A glutamate sat in the middle of this site, on a helix beside a hydrophobic patch of leucine and phenylalanine side chains. The target was a plasmid stabilization protein from Saganbacteria, possibly just one domain of it, and the binder was a nanobody. All structures and binding effects here are computed estimates, still to be confirmed by experiment.

Target sequence: MIYFFKPSFKRLFKKLQALKRDQVLEAIEALKIVLESKKSIEGLGLKLLSNNIWEIRSSLKDRIIFTFDDEIITFVLVGNHDEVKRYLKNL

Starting nanobody, numbered sequentially rather than by an antibody scheme: QVQLQESGGGLVQAGGSLRLSCTASGRTNGNYDFGWFRQAPGKDREFVAAIGYALGRTDNAGSVKGRFTISRDNAKNTVYLQMNSLKPEDTAVYYCAAKDVLETISGREFSYWGQGTQVTVSS

Predicted starting complex, target first:
């Protein structure tokens, strides 16, 4: 697996409060466990949105959007439901 | 930037144990994954073990699975490699490595490296 972080993701991540940044990093590590091992992790909220666009949850309100193609994971966005919906609409 | 220094290497008999330490200094407030690699003379550097920043997920190379354990103590900025049931083929220079969790690299590529510590396992 190869993991990329788009500038858009890094920008949004840096704007998060410290607690939310920690939750995002925990969710990313949990995703890596799921993709690189046979273990499943409850509460991750892994969901296919369309084609190669996926979502996981970092908290009750916050989501991480990534693309998954072959063995390449690209993290694109992080934010709450309304923020993510707006970003995807403007994509 | 983070600087890494390994310690705890030495000579040990086959079947013995050693514990390597890696102390991080400099910019230590980053979010780092850590790893251990090794290189025997005339061979390529190989992955040994890695530990994740957030959840402490560990990954071990198949050749050391069940014998080596990576761990970390964030309060001491230290990463450990407990090596049990050592074999002569474990003889190598062992390197500590780090990467920022948001760095765009492959899952086993690391950006920051220590100088290495020699481990010699006698038969």
């Amino acid at each position: 697996m190869i993991y990329f972080f788009k500038p858009s993701f890094k920008r949004l991540f840096k704007k998060l409060q410290a607690l939310k940044r920690d939750q995002v990093l925990e969710a990313i590590e949990a995703l890596k466990i799921v993709l690189e091992s046979k273990k499943s992790i409850e509460g991750l909220g892994l969901k296919l949105l369309s084609n190669n666009i996926w979502e996981i949850r970092s908290s009750l309100k916050d989501r991480i959007i990534f693309t998954f193609d072959d063995e390449i994971i690209t993290f694109v966005l992080v934010g709450n439901h309304d923020e993510v919906k707006r970003y995807l609409k403007n994509l | 930037q983070v600087q890494l220094q390994e310690s705890g290497g030495g000579l040990v008999q086959a079947g013995g144990s050693l514990r390597l330490s890696c102390t991080a200094s400099g910019r230590t407030n980053g979010n780092y994954d850590f790893g251990w690699f090794r290189q025997a003379p005339g061979k390529d550097r190989e992955f040994v073990a890695a530990i994740g920043y957030a959840l402490g997920r560990t990954d071990n190379a198949g050749s050391v699975k069940g014998r080596f354990t990576i761990s970390r103590d964030n309060a001491k900025n230290t990463v450990y490699l407990q090596m049990n049931s050592l074999k002569p083929e474990d003889t190598a220079v062992y390197y500590c490595a780090a990467k920022d969790v948001l760095e765009t690299i492959s899952g086993r590529e690391f950006s920051y490296w220590g100088q290495g510590t020699q481990v010699t396992v006698s038969s």

That glutamate was target E29, and the backbone of nanobody CDR2 residues 53 to 57 hydrogen bonded to it. CDR1 touched target L25, while CDR3 reached the hydrophobic patch and the strand carrying target F4 and F5. Each variant was made from the parent sequence, meaning the best design up to that point, and compared with it. All replacements were in the nanobody.

L102F enlarged a CDR3 leucine that rested against target F5, F13 and L25. It was predicted to be harmless but no improvement, so the parent sequence stayed. The ring added target F9, while binder V101 lost target L25, and the two effects may have cancelled.

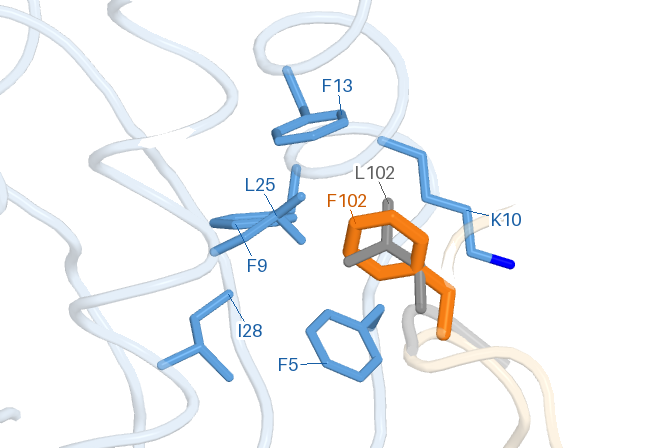
L102F near target F5, F9, F13 and L25, with the old side chain gray, the new one orange and target residues blue. Here and below, any dashes link polar atoms that lie close in one sampled model; the text goes by what most predictions agree on, which may be fewer bonds.

L102V shortened that same leucine. Predicted affinity decreased sharply, and no reliable binding pose emerged. Valine is short and branches next to the backbone, so it probably could not reach into the patch.

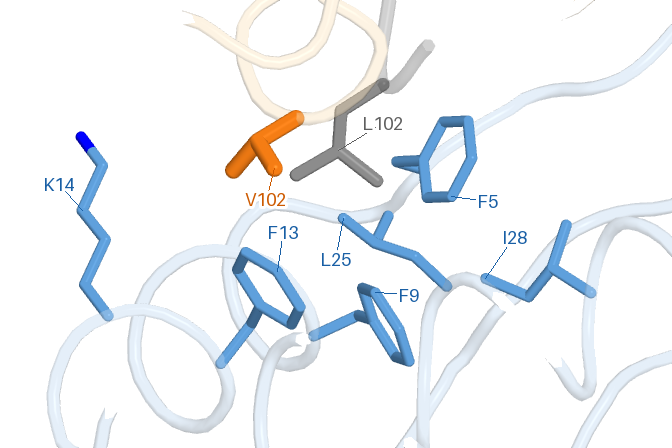
L102V with target F5, F9, F13 and L25.

Y53F/L55D altered two CDR2 residues, the tyrosine lying on target L25 and the leucine on target E26, E29 and A30. The pair was computed to be strongly unfavorable. The complex could not be modelled with confidence. An aspartate beside two target glutamates seemed the likelier problem, although the lost hydroxyl was not tested separately.

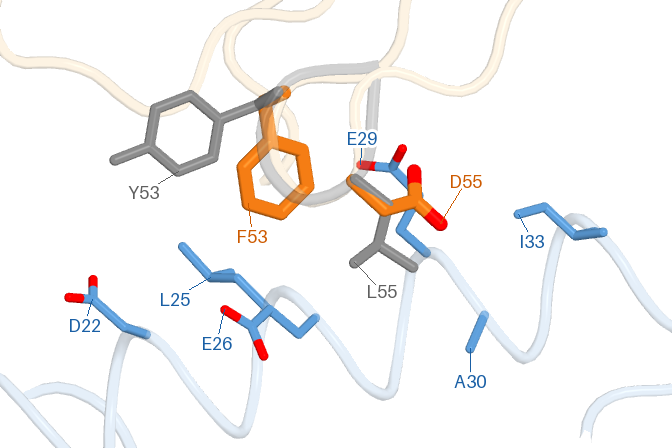
Y53F/L55D laid onto the earlier design's pose, near target D22, L25, E26 and E29.

F34M/A54S/S106R touched all three loops. F34 had no steady target contact, A54 leaned on target L25, E26 and E29, and S106 grazed target M1. Predicted affinity was essentially unchanged, and the set was not kept. S54 lost target L25 but kept its backbone bond to E29, M34 still made no steady contact, and R106 only brushed target I2.

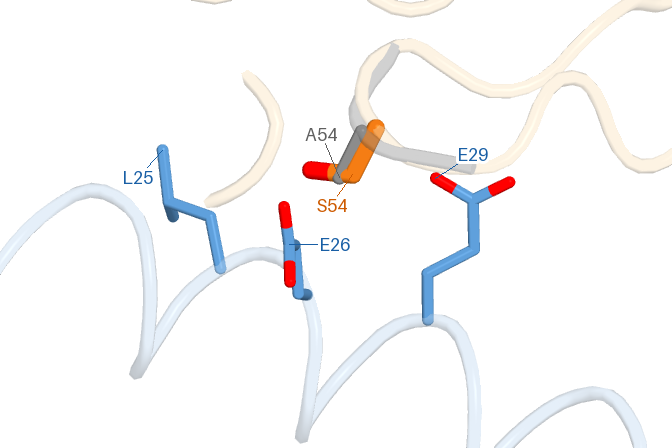
A54S with target L25, E26 and E29.

I105L/G107P changed the edge of CDR3, where I105 grazed target I2 and Y3, and G107 grazed target M1. This was computed to be neutral, leaving the parent sequence in place. L105 brushed target Y3 and P107 brushed target M1 and E36, contacts probably too light to matter.

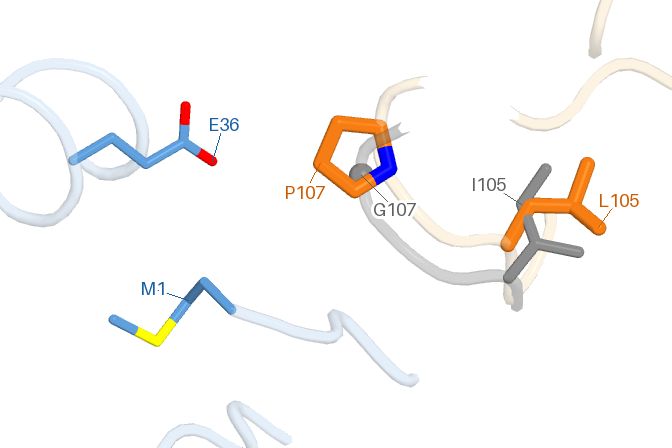
I105L/G107P with target M1 and E36.

T104G/I105L paired the same leucine replacement with removal of a threonine side chain that sat on target F4. The variant was predicted to be harmless, without a gain that would carry it forward. G104 hardly touched the target, but L105 now packed against target I2 and F4 and made a backbone-to-backbone hydrogen bond with Y3. One residue had apparently taken over the strand contact from the other.

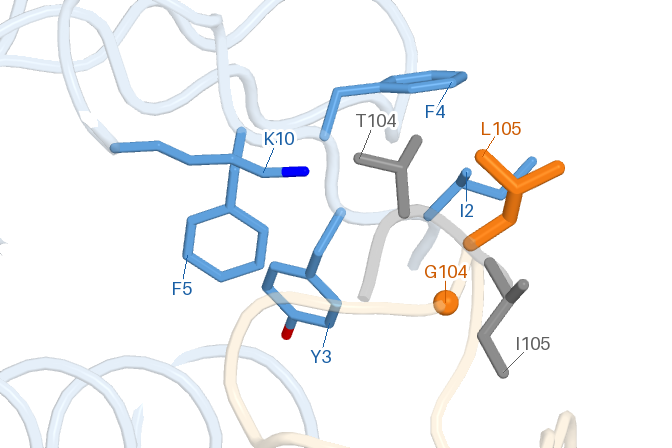
T104G/I105L with target I2, Y3, F4 and F5.

N31Y/G107P combined the proline with a replacement in CDR1, where N31 touched only target L25. Predicted affinity increased, and this became the parent sequence. Y31 lay against target F13 and L25 and hydrogen bonded to R21, although binder Y53 lost its backbone bond to target E29. P107 still only grazed target M1, so the tyrosine was the likely contributor, with its ring on the patch and its hydroxyl suited to the polar rim.

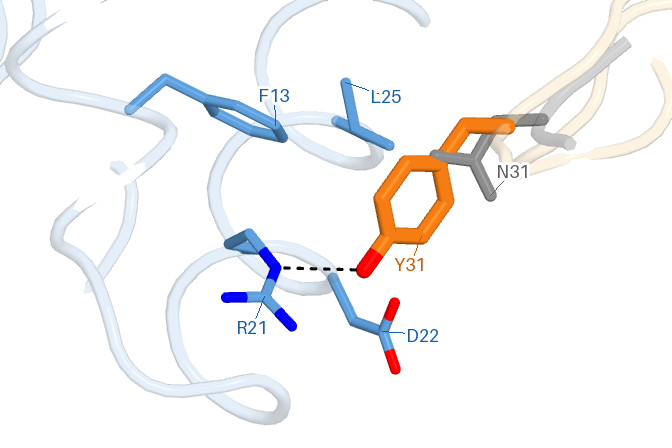
N31Y with target F13, R21, D22 and L25.

Y31W/P107W put tryptophan in place of both new residues, the tyrosine on target F13, R21 and L25 and the proline near target M1. The pair was predicted to be harmful. W31 packed against the same three residues but lacked the hydrogen bond to target R21, and W107 settled on target E36. The missing bond may have mattered, as may the added bulk at either position.

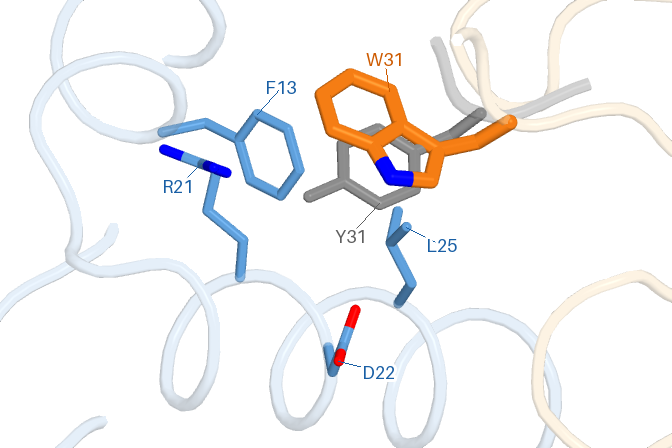
Y31W with target F13, R21, D22 and L25.

Y31N/A54S took the tyrosine off target F13 and R21 and changed the alanine on target L25, E26 and E29. Predicted affinity decreased. N31 reached only target L25, and S54 packed only against target E26, though Y53 regained its bond to E29 and L102 touched L25 again. Since A54S had been tolerated in an earlier combination, losing the tyrosine was the more plausible cause.

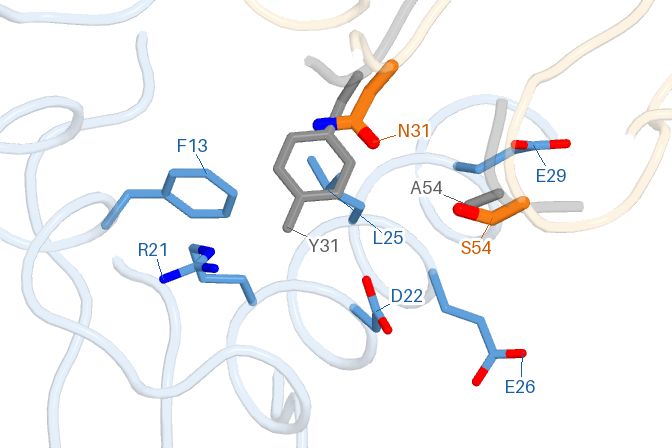
Y31N/A54S with target F13, R21, L25, E26 and E29.

A54T/T104R enlarged the same alanine along with T104, which in this parent sequence sat on target F4 and hydrogen bonded to the backbone of F5. It was computed to be very unfavorable, with no trustworthy pose. A branched threonine could have crowded the helix, or the long arginine could have clashed with the strand.

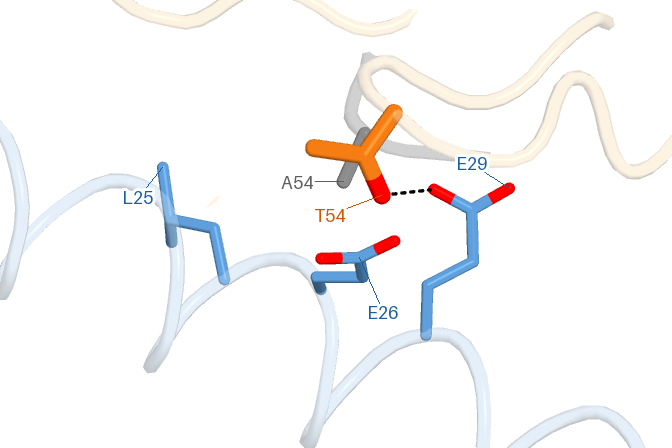
A54T with target L25, E26 and E29.

L102E introduced a charge where the leucine now touched target F5 and F13. Predicted affinity fell steeply, and the model found no convincing complex. Burying a carboxylate among phenylalanines costs hydration, probably with little in return.

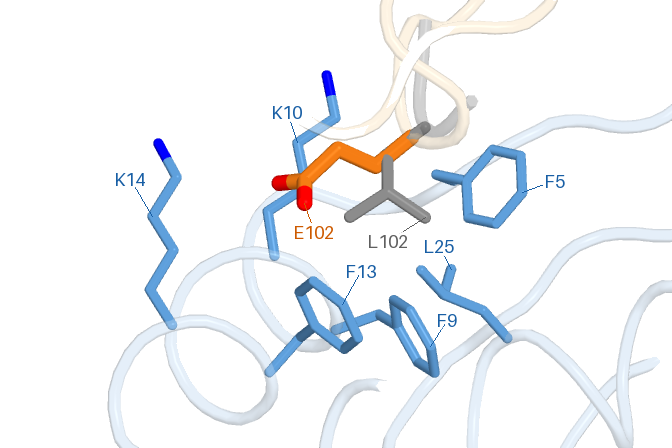
L102E with target F5, F9, F13 and L25.

L55R/R57A/L102I changed three contact residues: L55 on target E26, E29 and A30, R57 on target E29 and I33, and L102 on target F5 and F13. Together they were predicted to be very harmful. No dependable pose remained to separate their effects. An arginine near glutamates might seem attractive, but the variant also gave up the R57 packing and put a beta-branched residue at 102.

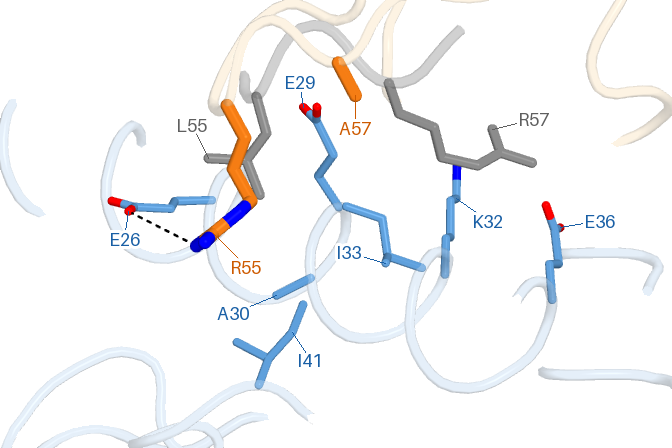
L55R/R57A with target E26, E29, I33 and E36.

L102F/R108Y/E109Q replaced the leucine on target F5 and F13 along with two CDR3 residues that made no steady target contact. The set was computed to be unfavorable. F102 added target L25 as V101 lost it, while Y108 and Q109 made no lasting contact. The contacts did not explain the decrease, though removing two charges might have altered the loop.

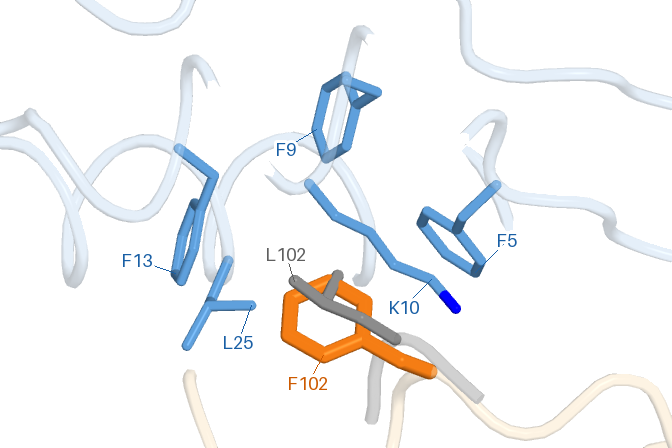
L102F with target F5, F9, F13 and L25.

L102A/T104D cut back the leucine on target F5 and F13 and put an acid in place of the threonine on target F4. A large decrease in affinity was predicted, and the binder could not be placed reliably. Alanine would leave the patch mostly unfilled, and aspartate may also have been a poor neighbor for the aromatic strand.

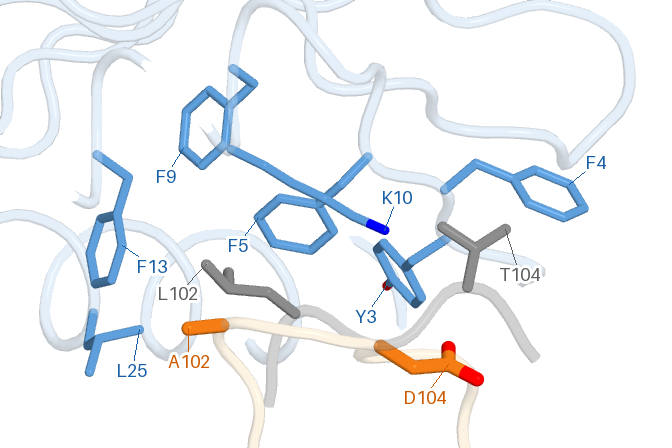
L102A/T104D with target F4, F5, F13 and L25.

G52E added a side chain in CDR2 where glycine had only grazed target E29. It was predicted to be helpful and was carried into the parent sequence. E52 packed against target E29 despite their like charges, and binder A54 and L55 lost their backbone bonds to it. Meanwhile R57 formed a salt bridge with target E29, Y53 hydrogen bonded to target D22, and L102 reached target K10. The benefit probably came from this rearrangement.

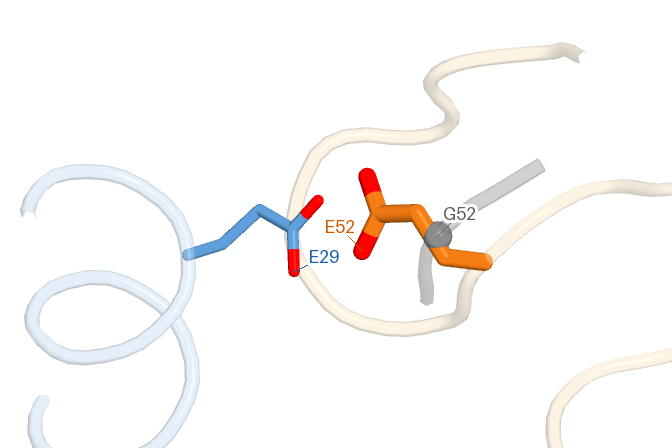
G52E with target E29.

L102S put a small polar residue in place of the leucine, now against target F5, K10 and F13. This proved strongly unfavorable in the computation, which gave no credible pose. Serine presumably offered too little nonpolar surface to hold the patch.

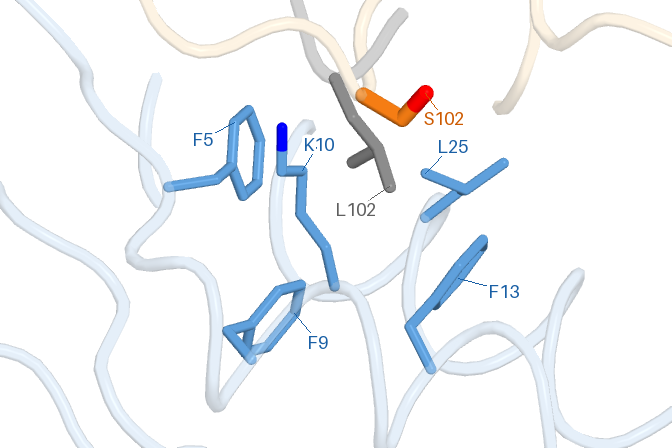
L102S with target F5, F9, K10 and F13.

L102F was then made alone in this parent sequence, replacing the same contacts with target F5, K10 and F13. Predicted affinity increased, and the replacement was kept. F102 retained those contacts and added target F9 and L25. Unlike in the two earlier variants containing it, V101 did not lose its contact with target L25, which may explain why the ring paid off here.

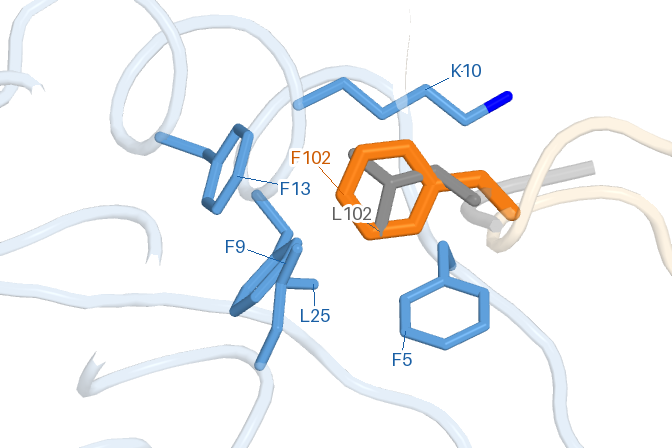
L102F with target F5, F9, K10, F13 and L25.

E52G/I105L removed the glutamate pressed against target E29 and changed an isoleucine that by now had no steady target contact. It was predicted to be harmful. A54 and L55 regained their backbone bonds to target E29, but the R57 salt bridge to E29, the Y53 bond to target D22 and the Y31 packing on target R21 all disappeared. L105 made no steady contact, so those losses probably followed from E52G.

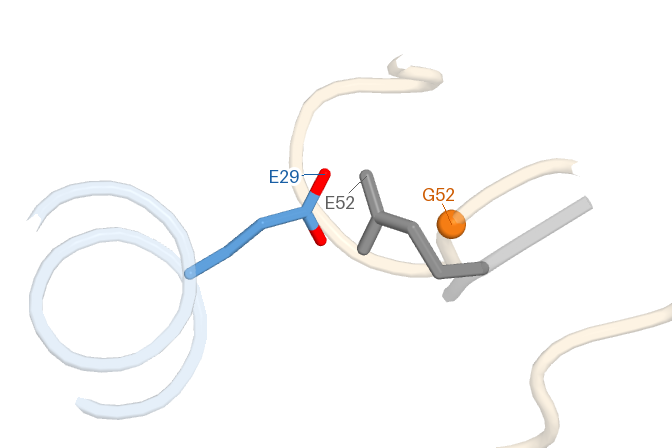
E52G with target E29.

E52G/L55G/I105L made the same two replacements and also removed the leucine side chain lying on target E26 and E29. This combination was computed to be favorable and became the parent sequence. Y53, A54 and G55 all gained backbone bonds to target E29, and Y53 kept its bond to target D22. Against that, R57 lost its salt bridge to E29, A54 left target L25, and binder D33 came close to the like-charged E29. Only L55G separated this variant from the previous one, so it made the difference in this background, perhaps by letting the loop curl more easily around the carboxylate.

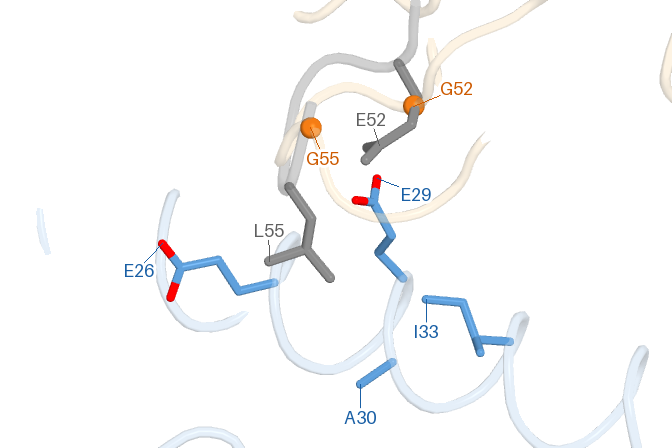
E52G/L55G with target E26, E29, A30 and I33.

That design was the best overall. It carried N31Y/L55G/L102F/I105L/G107P relative to the start, with a confidently modelled interface and a much higher predicted affinity.

Final sequence: QVQLQESGGGLVQAGGSLRLSCTASGRTNGYYDFGWFRQAPGKDREFVAAIGYAGGRTDNAGSVKGRFTISRDNAKNTVYLQMNSLKPEDTAVYYCAAKDVFETLSPREFSYWGQGTQVTVSS

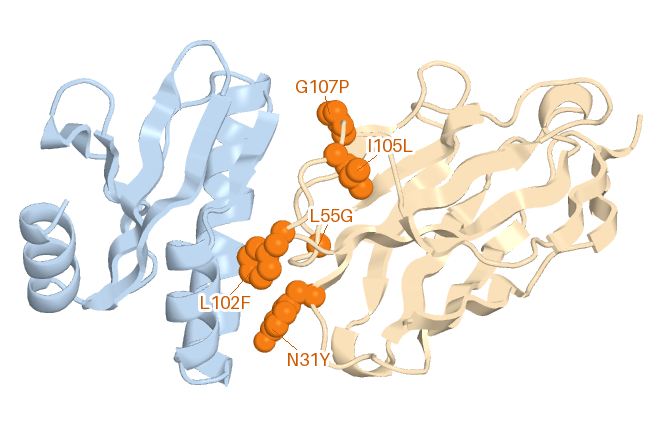
The whole final complex, with the target pale blue, the binder pale orange and side chains that differ from the start as orange spheres.

For this target, the predictions favored a large hydrophobic residue at binder 102 to fill the patch of target F5, F9, F13 and L25. Leucine served, and phenylalanine did better in a suitable background. At binder 31 they favored tyrosine, which covered target F13 and L25 while hydrogen bonding to R21.

Around target E29, they favored a CDR2 backbone offering hydrogen bonds from positions 53 to 57, with a small residue at 54 and glycines at 52 and 55. Glutamate at 52 was preferred while leucine occupied 55. The best model also used binder Y53 to reach target D22, R57 to lie on target I33 and pair with E36, and T104 to hold the strand at target Y3 and F4. Positions 105 and 107 showed no clear preference of their own.

The predictions argued most clearly against short, polar or acidic residues at binder 102. Charges at 55 or 104, threonine at 54, isoleucine at 102 and removal of R57 also looked risky, although each was tested only alongside other replacements.